Antibody Fv designs against Ferrimonas ZapA

A glutamate, set in a loop between a leucine and an arginine, marks this site on the cell division protein ZapA from Ferrimonas. Beside it runs a helix of mixed polar and hydrophobic residues. All structures and binding effects described here are computed, not measured.

ZapA sequence: MSPNTIEITLLERVYTVACPPGEEATLQQVAHQLNKRFLELKQRNALLSIDQLAVMASLNLTHELMSLEARTAREAQERTKKIQALENAIEQALCKRELKQPKWVESGSESQ

Starting Fv: VH: QVQLQQSDAELVKPGASVKISCKASGYTFTDFEIHWVKQKPEQGLEWIGYIDPEDGSTKYNEKFKGKATLTADKSSSTAYMQLNSLTSEDSAVYFCKMAGLDYWGQGTTLTVSS VL: DIVMTQSQKFMSTSLGNRVSVTCKASQNVYWYLAWFQQKPGQSPKTLIYSADTRLSGVPDRFTGSGSGTDFTLTINNVQSEDLAEYFCQQFHSVPHTFGGGTKLEIK

Predicted complex (target, then binder):
């Protein structure tokens, strides 16, 4: 494939990275967010090397990703439960209407 | 405690050379590039270039190629900028700066006499 | 070279006001822009990194905004200590060019 690359800058250090065509702006936005994380870590401890910043940021990102995945899974389960409950309520309401007989042919009371 | 300490002001004659130093302390010198910036009186700032102290690689503003030479000495944690063939246009304050954070040297005033 | 233009060379304001210093890049620099403050006789001090990220120790009345080609440094509730010159710099492409500066005066 064509060697589409762009340069990103993290704490004023330049890195050349592969970039799929049309993803240049997205990758720069990712670099911008990563740069903010690096800066926050570096300001808390000025002695951190770029390698240590990368390890710490990667650990934080991985933890955030795992937490997001767990939350997303729980929210998907909750939506599924709510949809099923709504479907059951609708079905019960429709069954109550279908069980009612016309007055001229009804033989009994409606159930409660 | 990160500090960049620059060498003292210089008064030099046209045609001479000068070497300005920038001694780093309070961090691992090889972890970040050192940038150099020129400020003429009553004018803006010009970026000269940077050096990576780890491997000695450099990048220069085209305007300063042949004028400035950037070097670094890992053993003394010191970056250097040599300016050659000095003219009055080279009279300025020169700063070193660590990449990525707010650590600037105090500046070195260079005066090229007539 | 990417030209950085600060159209206002001088600005004058009163204590407590809001001022905005603008910086325009001749090409897209994404978020690779820093704002510096320089008081007379001193080294520059970085206020904002990566267009919008305030450095530690910088008062929160300073905010940076913008991306691409148009950037703004906003100073809310201007204080007497904000008397300085303000520069932008792009670090997207070599050479890492500076804007011409904006001098802020406090009446």
């Amino acid at each position: 494939m064509s060697p589409n690359t762009i340069e990103i800058t993290l704490l004023e250090r330049v890195y050349t990275v592969a970039c799929p065509p049309g993803e240049e702006a997205t990758l720069q936005q990712v670099a911008h967010q990563l740069n903010k994380r690096f800066l926050e870590l570096k300001q808390r401890n000025a002695l951190l090397s770029i390698d240590q910043l990368a390890v710490m940021a990667s650990l934080n990102l991985t933890h955030e990703l795992m937490s997001l995945e767990a939350r997303t899974a729980r929210e998907a389960q909750e939506r599924t439960k709510k949809i099923q409950a709504l479907e059951n309520a609708i079905e019960q309401a429709l069954c109550k209407r279908e069980l009612k007989q016309p007055k001229w042919v009804e033989s009994g009371s409606e159930s409660q | 405690q990160v500090q960049l300490q620059q060498s003292d002001a210089e008064l030099v004659k046209p045609g001479a050379s000068v070497k300005i130093s920038c001694k780093a302390s309070g961090y691992t010198f090889t972890d970040f590039e050192i940038h150099w910036v020129k400020q003429k009186p009553e004018q803006g700032l010009e970026w000269i270039g940077y050096i990576d102290p780890e491997d000695g690689s450099t990048k220069y503003n085209e305007k300063f190629k042949g004028k400035a030479t950037l070097t670094a000495d890992k053993s003394s944690s010191t970056a250097y900028m040599q300016l050659n063939s000095l003219t009055s246009e080279d009279s300025a304050v020169y700063f070193c700066k660590m990449a990525g954070l707010d650590y600037w040297g105090q500046g070195t005033t260079l005066t090229v006499s007539s | 070279d990417i030209v950085m233009t600060q159209s206002q060379k001088f600005m004058s304001t009163s204590l407590g006001n809001r001022v905005s210093v603008t910086c325009k890049a001749s090409q897209n620099v994404y978020w690779y822009l820093a704002w510096f403050q320089q008081k007379p006789g001193q080294s520059p001090k970085t206020l904002i990194y990566s267009a919008d990220t305030r450095l530690s120790g910088v008062p929160d009345r300073f905010t940076g905004s913008g991306s691409g080609t148009d950037f703004t440094l906003t100073i809310n509730n201007v204080q007497s200590e904000d008397l300085a010159e303000y520069f932008c710099q792009q670090f997207h492409s070599v050479p890492h060019t500076f804007g011409g500066g904006t001098k802020l005066e406090i009446k």

Binder residues carry a VH or VL prefix and are numbered sequentially along each chain; other numbered residues belong to ZapA. Each mutant is built on, and compared with, the current lead, initially the starting Fv.

The complex with the mutant bearing VH Glu33→Arg and VL Leu55→Val is predicted to be about as tight as with the current lead. In CDR-H1, the arginine gives up a salt bridge with Arg13 and hydrogen-bonds to the backbone of Glu12, which may compensate. The valine in CDR-L2 keeps a faint contact with Gln43. Neither mutation is kept.

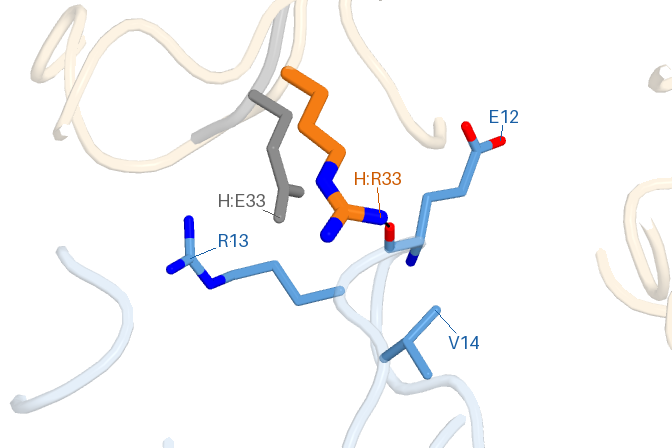
VH Glu33→Arg near Glu12, Arg13 and Val14, with the old side chain gray, the new one orange and target residues blue. Dashes in these pictures mark polar contacts in a single prediction; the text counts only contacts that most of the models share.

Combining VH Tyr50→His, VL Tyr30→Arg and VL Tyr49→Val is a large predicted loss for binding. The mutant has no reliable modelled placement, so only the old contacts offer clues. VH Tyr50 only grazes Val14, but VL Tyr30 in CDR-L1 rests against Ala25 and Gln28, and the framework residue VL Tyr49 covers Leu11, Glu12 and Leu39. Removing both VL rings together may cost too much contact surface.

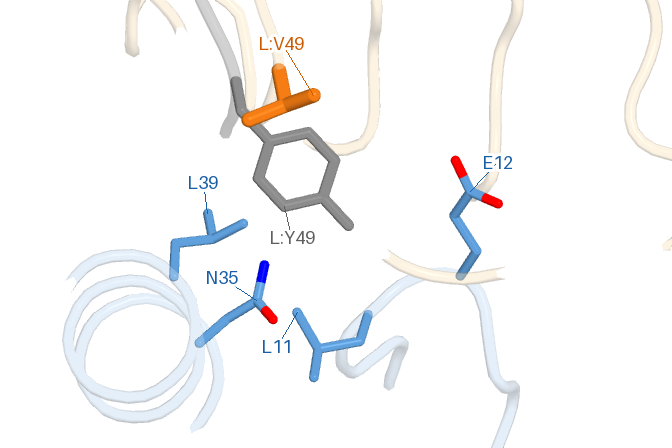
VL Tyr49→Val beside Leu11, Glu12, Asn35 and Leu39.

It seems that the VH Ala99→Gly, VH Gly100→Leu, VL Trp31→Tyr mutant binds about as strongly as the current lead in the model. In CDR-H3, the leucine takes over the contact with Glu12 that the alanine made, while VH Lys97 loses its salt bridge to that glutamate. The tyrosine in CDR-L1 meets Gln28, Gln29 and His32 just as tryptophan does, suggesting either ring serves. The lead stands.

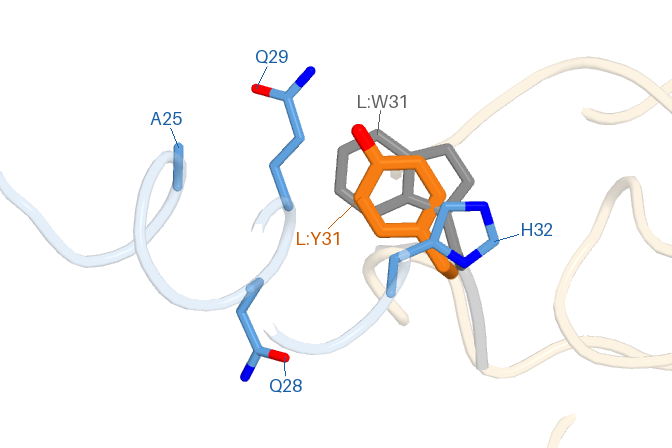
VL Trp31→Tyr with Ala25, Gln28, Gln29 and His32.

Under VH Asp31→Gln, VH Asp52→His, VH Ala99→Leu and VL Tyr49→Asn, predicted affinity holds steady. The glutamine in CDR-H1 trades a hydrogen bond with Arg13 for one to the Ile50 backbone, and the histidine in CDR-H2 stays marginal. The asparagine retains only Leu39, while the leucine adds a backbone hydrogen bond to Glu12 and VH Lys97 loses its salt bridge. Gains and losses plausibly cancel, and nothing is carried forward.

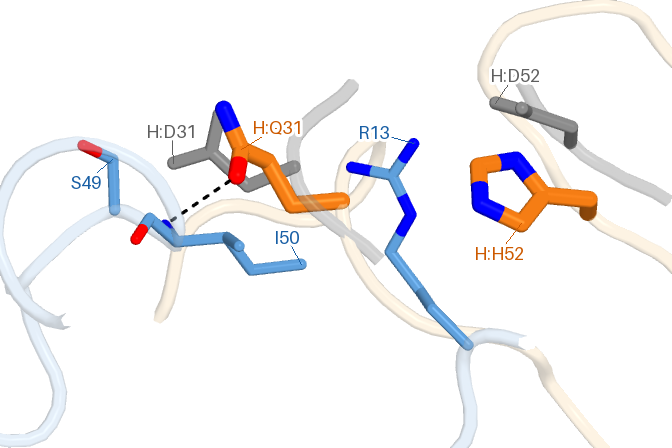
VH Asp31→Gln and VH Asp52→His near Arg13, Ser49 and Ile50.

With VH Phe32→Tyr, VL Tyr32→Phe and VL Tyr49→Asn, the complex is expected to be far looser, and the model cannot position the Fv with any certainty. The asparagine was tolerated in the previous mutant, which casts suspicion on the other two mutations. One adds a hydroxyl to a ring lying against Leu11 and Lys42. The other removes the hydroxyl from a CDR-L1 tyrosine that hydrogen-bonds to Gln28 and the Thr9 backbone.

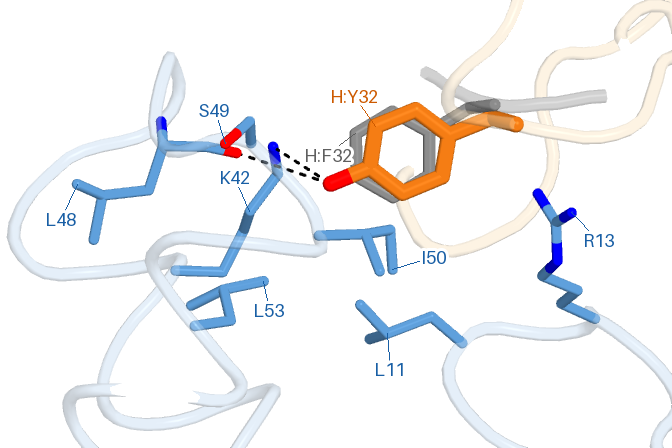
VH Phe32→Tyr among Leu11, Arg13, Lys42 and Leu48 to Ile50.

Pairing VH Glu33→Asn with VL Tyr30→Trp is a predicted gain for binding. The asparagine forfeits the Arg13 salt bridge, and the tryptophan meets Ala25 and Gln28 as tyrosine did, so the contacts offer no clear explanation. A broader ring on the helix, or one less negative charge near Glu12, could help. This mutant becomes the current lead.

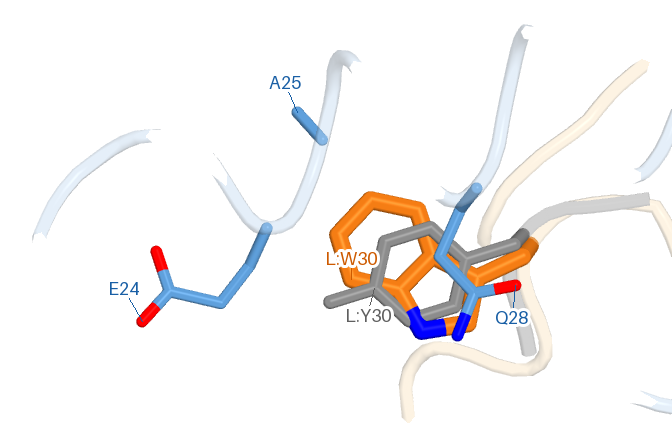
VL Tyr30→Trp beside Glu24, Ala25 and Gln28.

The mutant with VH Thr28→Ile, VH Asp31→Asn and VH Phe32→Gln appears, by prediction, to bind about as strongly as the current lead. These mutations shift CDR-H1 contacts toward Leu47: the isoleucine brushes it, and the asparagine hydrogen-bonds to its backbone. The glutamine loses the phenylalanine's contact with Leu11 and most of that with Lys42, perhaps offsetting any benefit. The lead is unchanged.

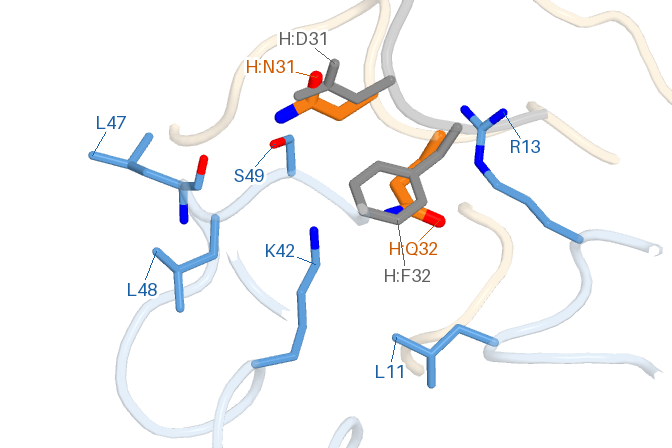
VH Asp31→Asn and VH Phe32→Gln near Leu11, Arg13, Lys42 and Leu47 to Ser49.

Under VL Trp31→Tyr and VL Leu55→Ala, computed affinity goes down. The tyrosine keeps the tryptophan's contacts and adds a hydrogen bond to Gln29. Alanine, however, cannot reach Leu39 as leucine does, and the nearby VL Ser50 and VL Ser56 lose hydrogen bonds to His32 and Gln43, although VL Ser50 finds Asn35. Since valine was tolerated earlier, CDR-L2 may need more bulk here than a methyl group gives.

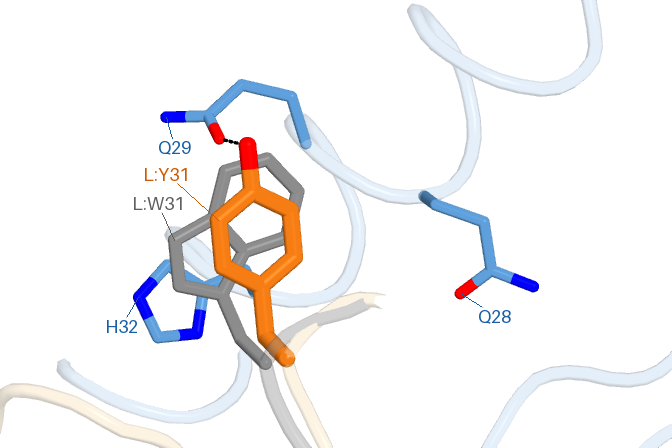
VL Trp31→Tyr with Gln28, Gln29 and His32.

The complex bearing VL Trp30→Tyr, VL Leu55→Ala and VL His96→Leu is predicted to be much looser than with the current lead. No trustworthy binding geometry emerges. The tyrosine merely restores the starting residue against Ala25 and Gln28, and the alanine again shortens a side chain facing Leu39 and Gln43. VL His96 in CDR-L3 has no lasting contact with ZapA, so any effect of replacing it is probably indirect.

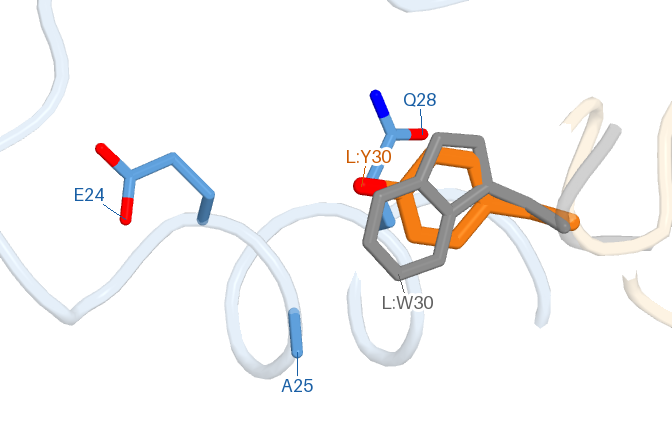
VL Trp30→Tyr beside Glu24, Ala25 and Gln28.

Together, VH Asp31→Asn, VH Ala99→Gly, VL Trp31→Tyr and VL Tyr49→Trp are a computed gain for binding. The asparagine, whose amide can donate to carbonyls, leaves Arg13 for the backbone of Leu47 and Leu48. The glycine backbone bonds to Lys42, the tyrosine bonds to Gln29, and the tryptophan spans Leu11, Asn35 and Leu39. VH Asn33 now hydrogen-bonds to Glu12, though VH Asp52 loses a salt bridge with Arg13. No single mutation can be credited, and all four enter the current lead.

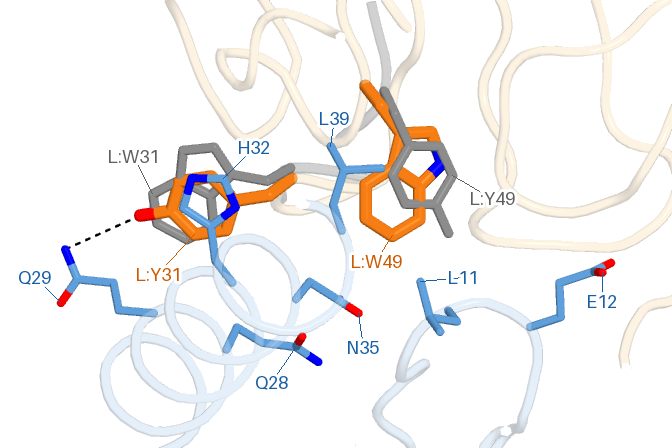
VL Trp31→Tyr and VL Tyr49→Trp with Leu11, Glu12, Gln28, Gln29, His32, Asn35 and Leu39.

In the model, the VH Asn31→Asp, VL Trp49→Tyr, VL Leu55→Ala mutant seems to bind less strongly than the current lead. The aspartate swaps backbone hydrogen bonds for a salt bridge with Lys42. The tyrosine leaves Leu11 and Asn35 for Gln43, and the alanine loses touch with Leu39. Hydrogen bonds to Glu12 and His32 also disappear, so the new salt bridge apparently falls short of repaying the losses.

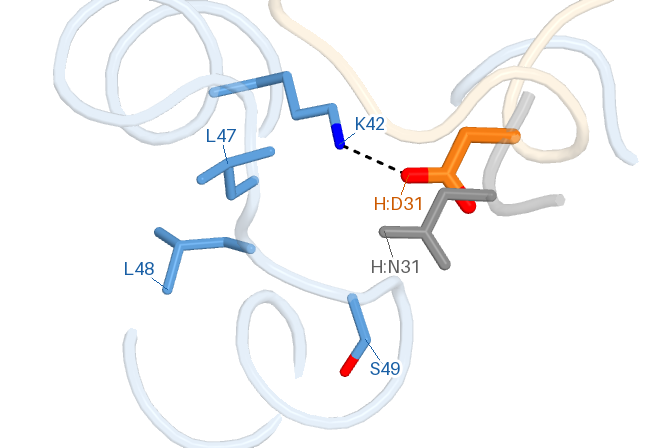
VH Asn31→Asp near Lys42, Leu47, Leu48 and Ser49.

Under VH Gly99→Arg and VH Leu101→Trp, predicted affinity falls. The arginine lies against Glu12 without forming a salt bridge, and the glycine's bond to Lys42 is gone. The tryptophan adds Leu11 and Leu39 to the leucine's contact with Lys42, but VH Asn33 loses its backbone bond to Glu12. Two large side chains in this short CDR-H3 may crowd the target loop.

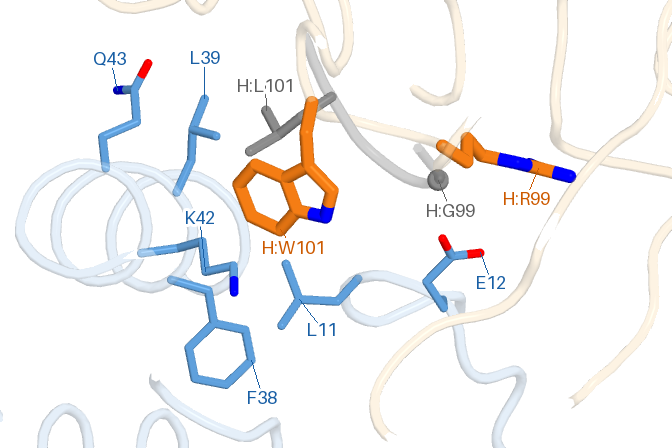
VH Leu101→Trp and VH Gly99→Arg among Leu11, Glu12, Phe38, Leu39, Lys42 and Gln43.

With VL Tyr32→Asn and VL Asp52→Ser, the modelled complex is likely far looser. The serine in CDR-L2 preserves the hydrogen bond to His32, whereas the asparagine only skims Thr9 and loses the tyrosine's bonds to Gln28 and the Thr9 backbone. VL Ser56 also lets go of Gln43. The tyrosine is the likelier cause, since asparagine is too short to bridge strand and helix.

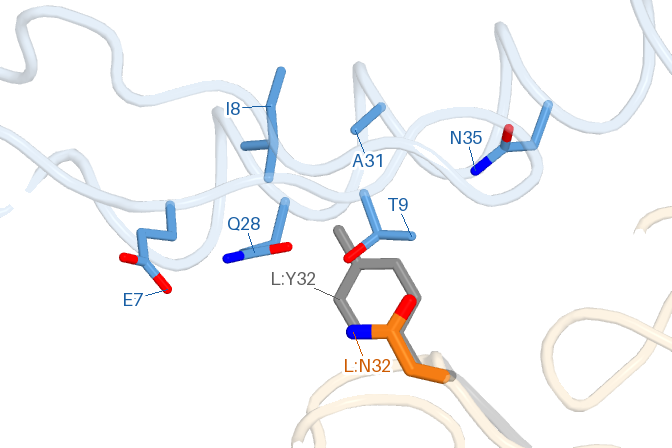
VL Tyr32→Asn near Glu7, Ile8, Thr9, Gln28, Ala31 and Asn35.

Combining VH Tyr27→Asp, VH Thr28→Ile and VH Gly100→Val is a predicted gain for binding. In CDR-H1, the aspartate gives up the tyrosine's contact with Ala46, but the isoleucine settles against Ala46 and Leu47. In CDR-H3, valine meets Leu11 and Glu12, where glycine made little contact, and VH Asp52 regains its salt bridge with Arg13. Branched hydrophobic side chains plausibly suit these nonpolar patches. All three mutations pass into the current lead.

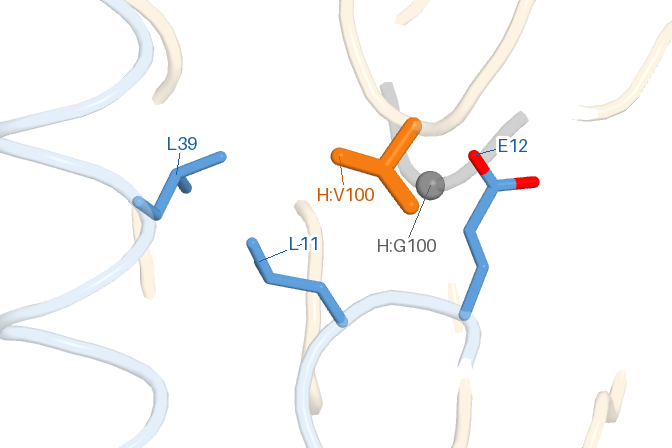
VH Gly100→Val with Leu11, Glu12 and Leu39.

The VH Gly99→Ala, VL Ser50→Gly, VL Ser56→Ala mutant is expected to bind about as strongly as the current lead. The VH alanine, like glycine, only brushes Glu12. Both new CDR-L2 residues bond through their backbones, to His32 and Gln43 respectively, so the serine hydroxyls appear dispensable. The Arg13 salt bridge and a contact with Lys36 lapse without evident cost. The lead stays.

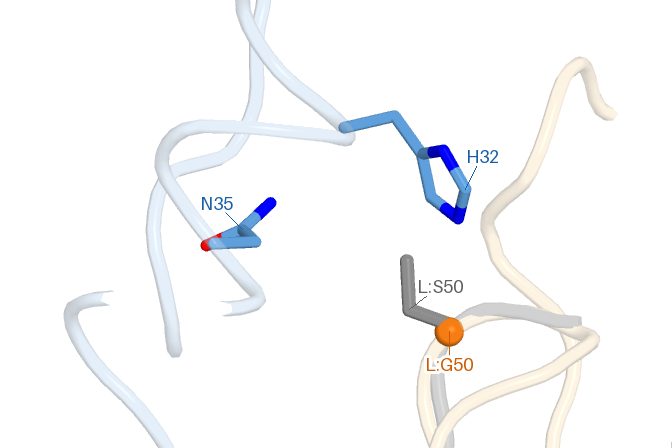
VL Ser50→Gly beside His32 and Asn35.

Under VH Asn31→Phe, VH Gly99→Tyr and VL Asp52→Tyr, computed affinity drops. The phenylalanine gains a backbone bond to Lys42 but loses the asparagine's bonds to Ala46 and Leu47. The VH tyrosine leans on Glu12, while the VL tyrosine replaces a His32 hydrogen bond and a Lys36 salt bridge with simple contact against His32. The Arg13 salt bridge also goes. The rings seem a poor exchange for these polar pairings.

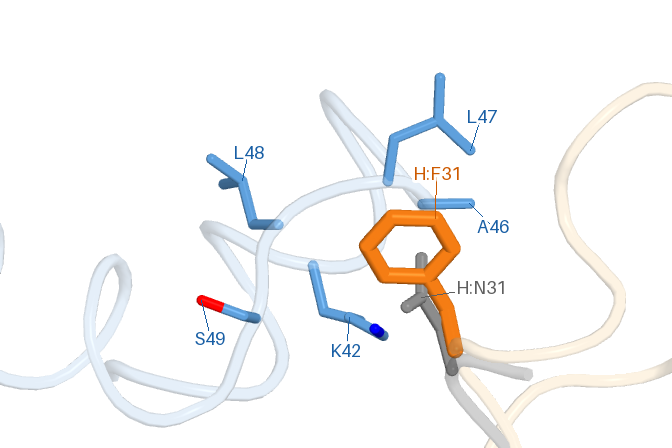
VH Asn31→Phe near Lys42 and Ala46 to Ser49.

The best design overall carries VH Tyr27→Asp, Thr28→Ile, Asp31→Asn, Glu33→Asn, Ala99→Gly and Gly100→Val, plus VL Tyr30→Trp, Trp31→Tyr and Tyr49→Trp. It is predicted to bind far better than the starting Fv, with a confidently modelled interface.

Final Fv: VH: QVQLQQSDAELVKPGASVKISCKASGDIFTNFNIHWVKQKPEQGLEWIGYIDPEDGSTKYNEKFKGKATLTADKSSSTAYMQLNSLTSEDSAVYFCKMGVLDYWGQGTTLTVSS VL: DIVMTQSQKFMSTSLGNRVSVTCKASQNVWYYLAWFQQKPGQSPKTLIWSADTRLSGVPDRFTGSGSGTDFTLTINNVQSEDLAEYFCQQFHSVPHTFGGGTKLEIK

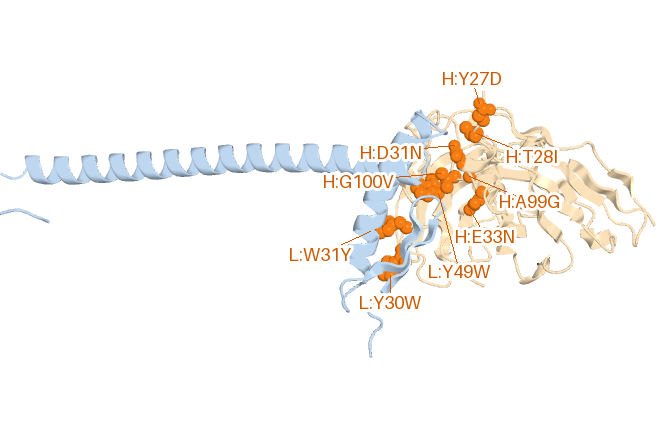
The final complex, with ZapA pale blue, the Fv pale orange and side chains that differ from the start as orange spheres.

The predictions favor an aromatic VL face along the ZapA helix: tryptophan at VL 30 against Glu24, Ala25 and Gln28, a ring at VL 31 over Gln29 and His32, and tryptophan at VL 49 across Leu11, Asn35 and Leu39. The clearest preference is for VL Tyr32, linking Thr9 to Gln28. VL Asp52 supplies a fitting charge for His32 and Lys36.

On VH, they favor hydrogen-bond donors at VH 33 and VH 35 for Glu12, and asparagine at VH 31 for the backbone of Ala46 and Leu47. Medium-sized hydrophobic residues suit VH 28 against Ala46 and Leu47, VH 100 against Leu11, and VH 101 against Leu39, Lys42 and Gln43. A salt bridge to Arg13 appears optional. The changes to avoid are replacing VL Tyr32, shrinking VL Leu55 to alanine, and placing arginine or tyrosine at VH 99. Every mutant combines several mutations, so each of these preferences remains an inference.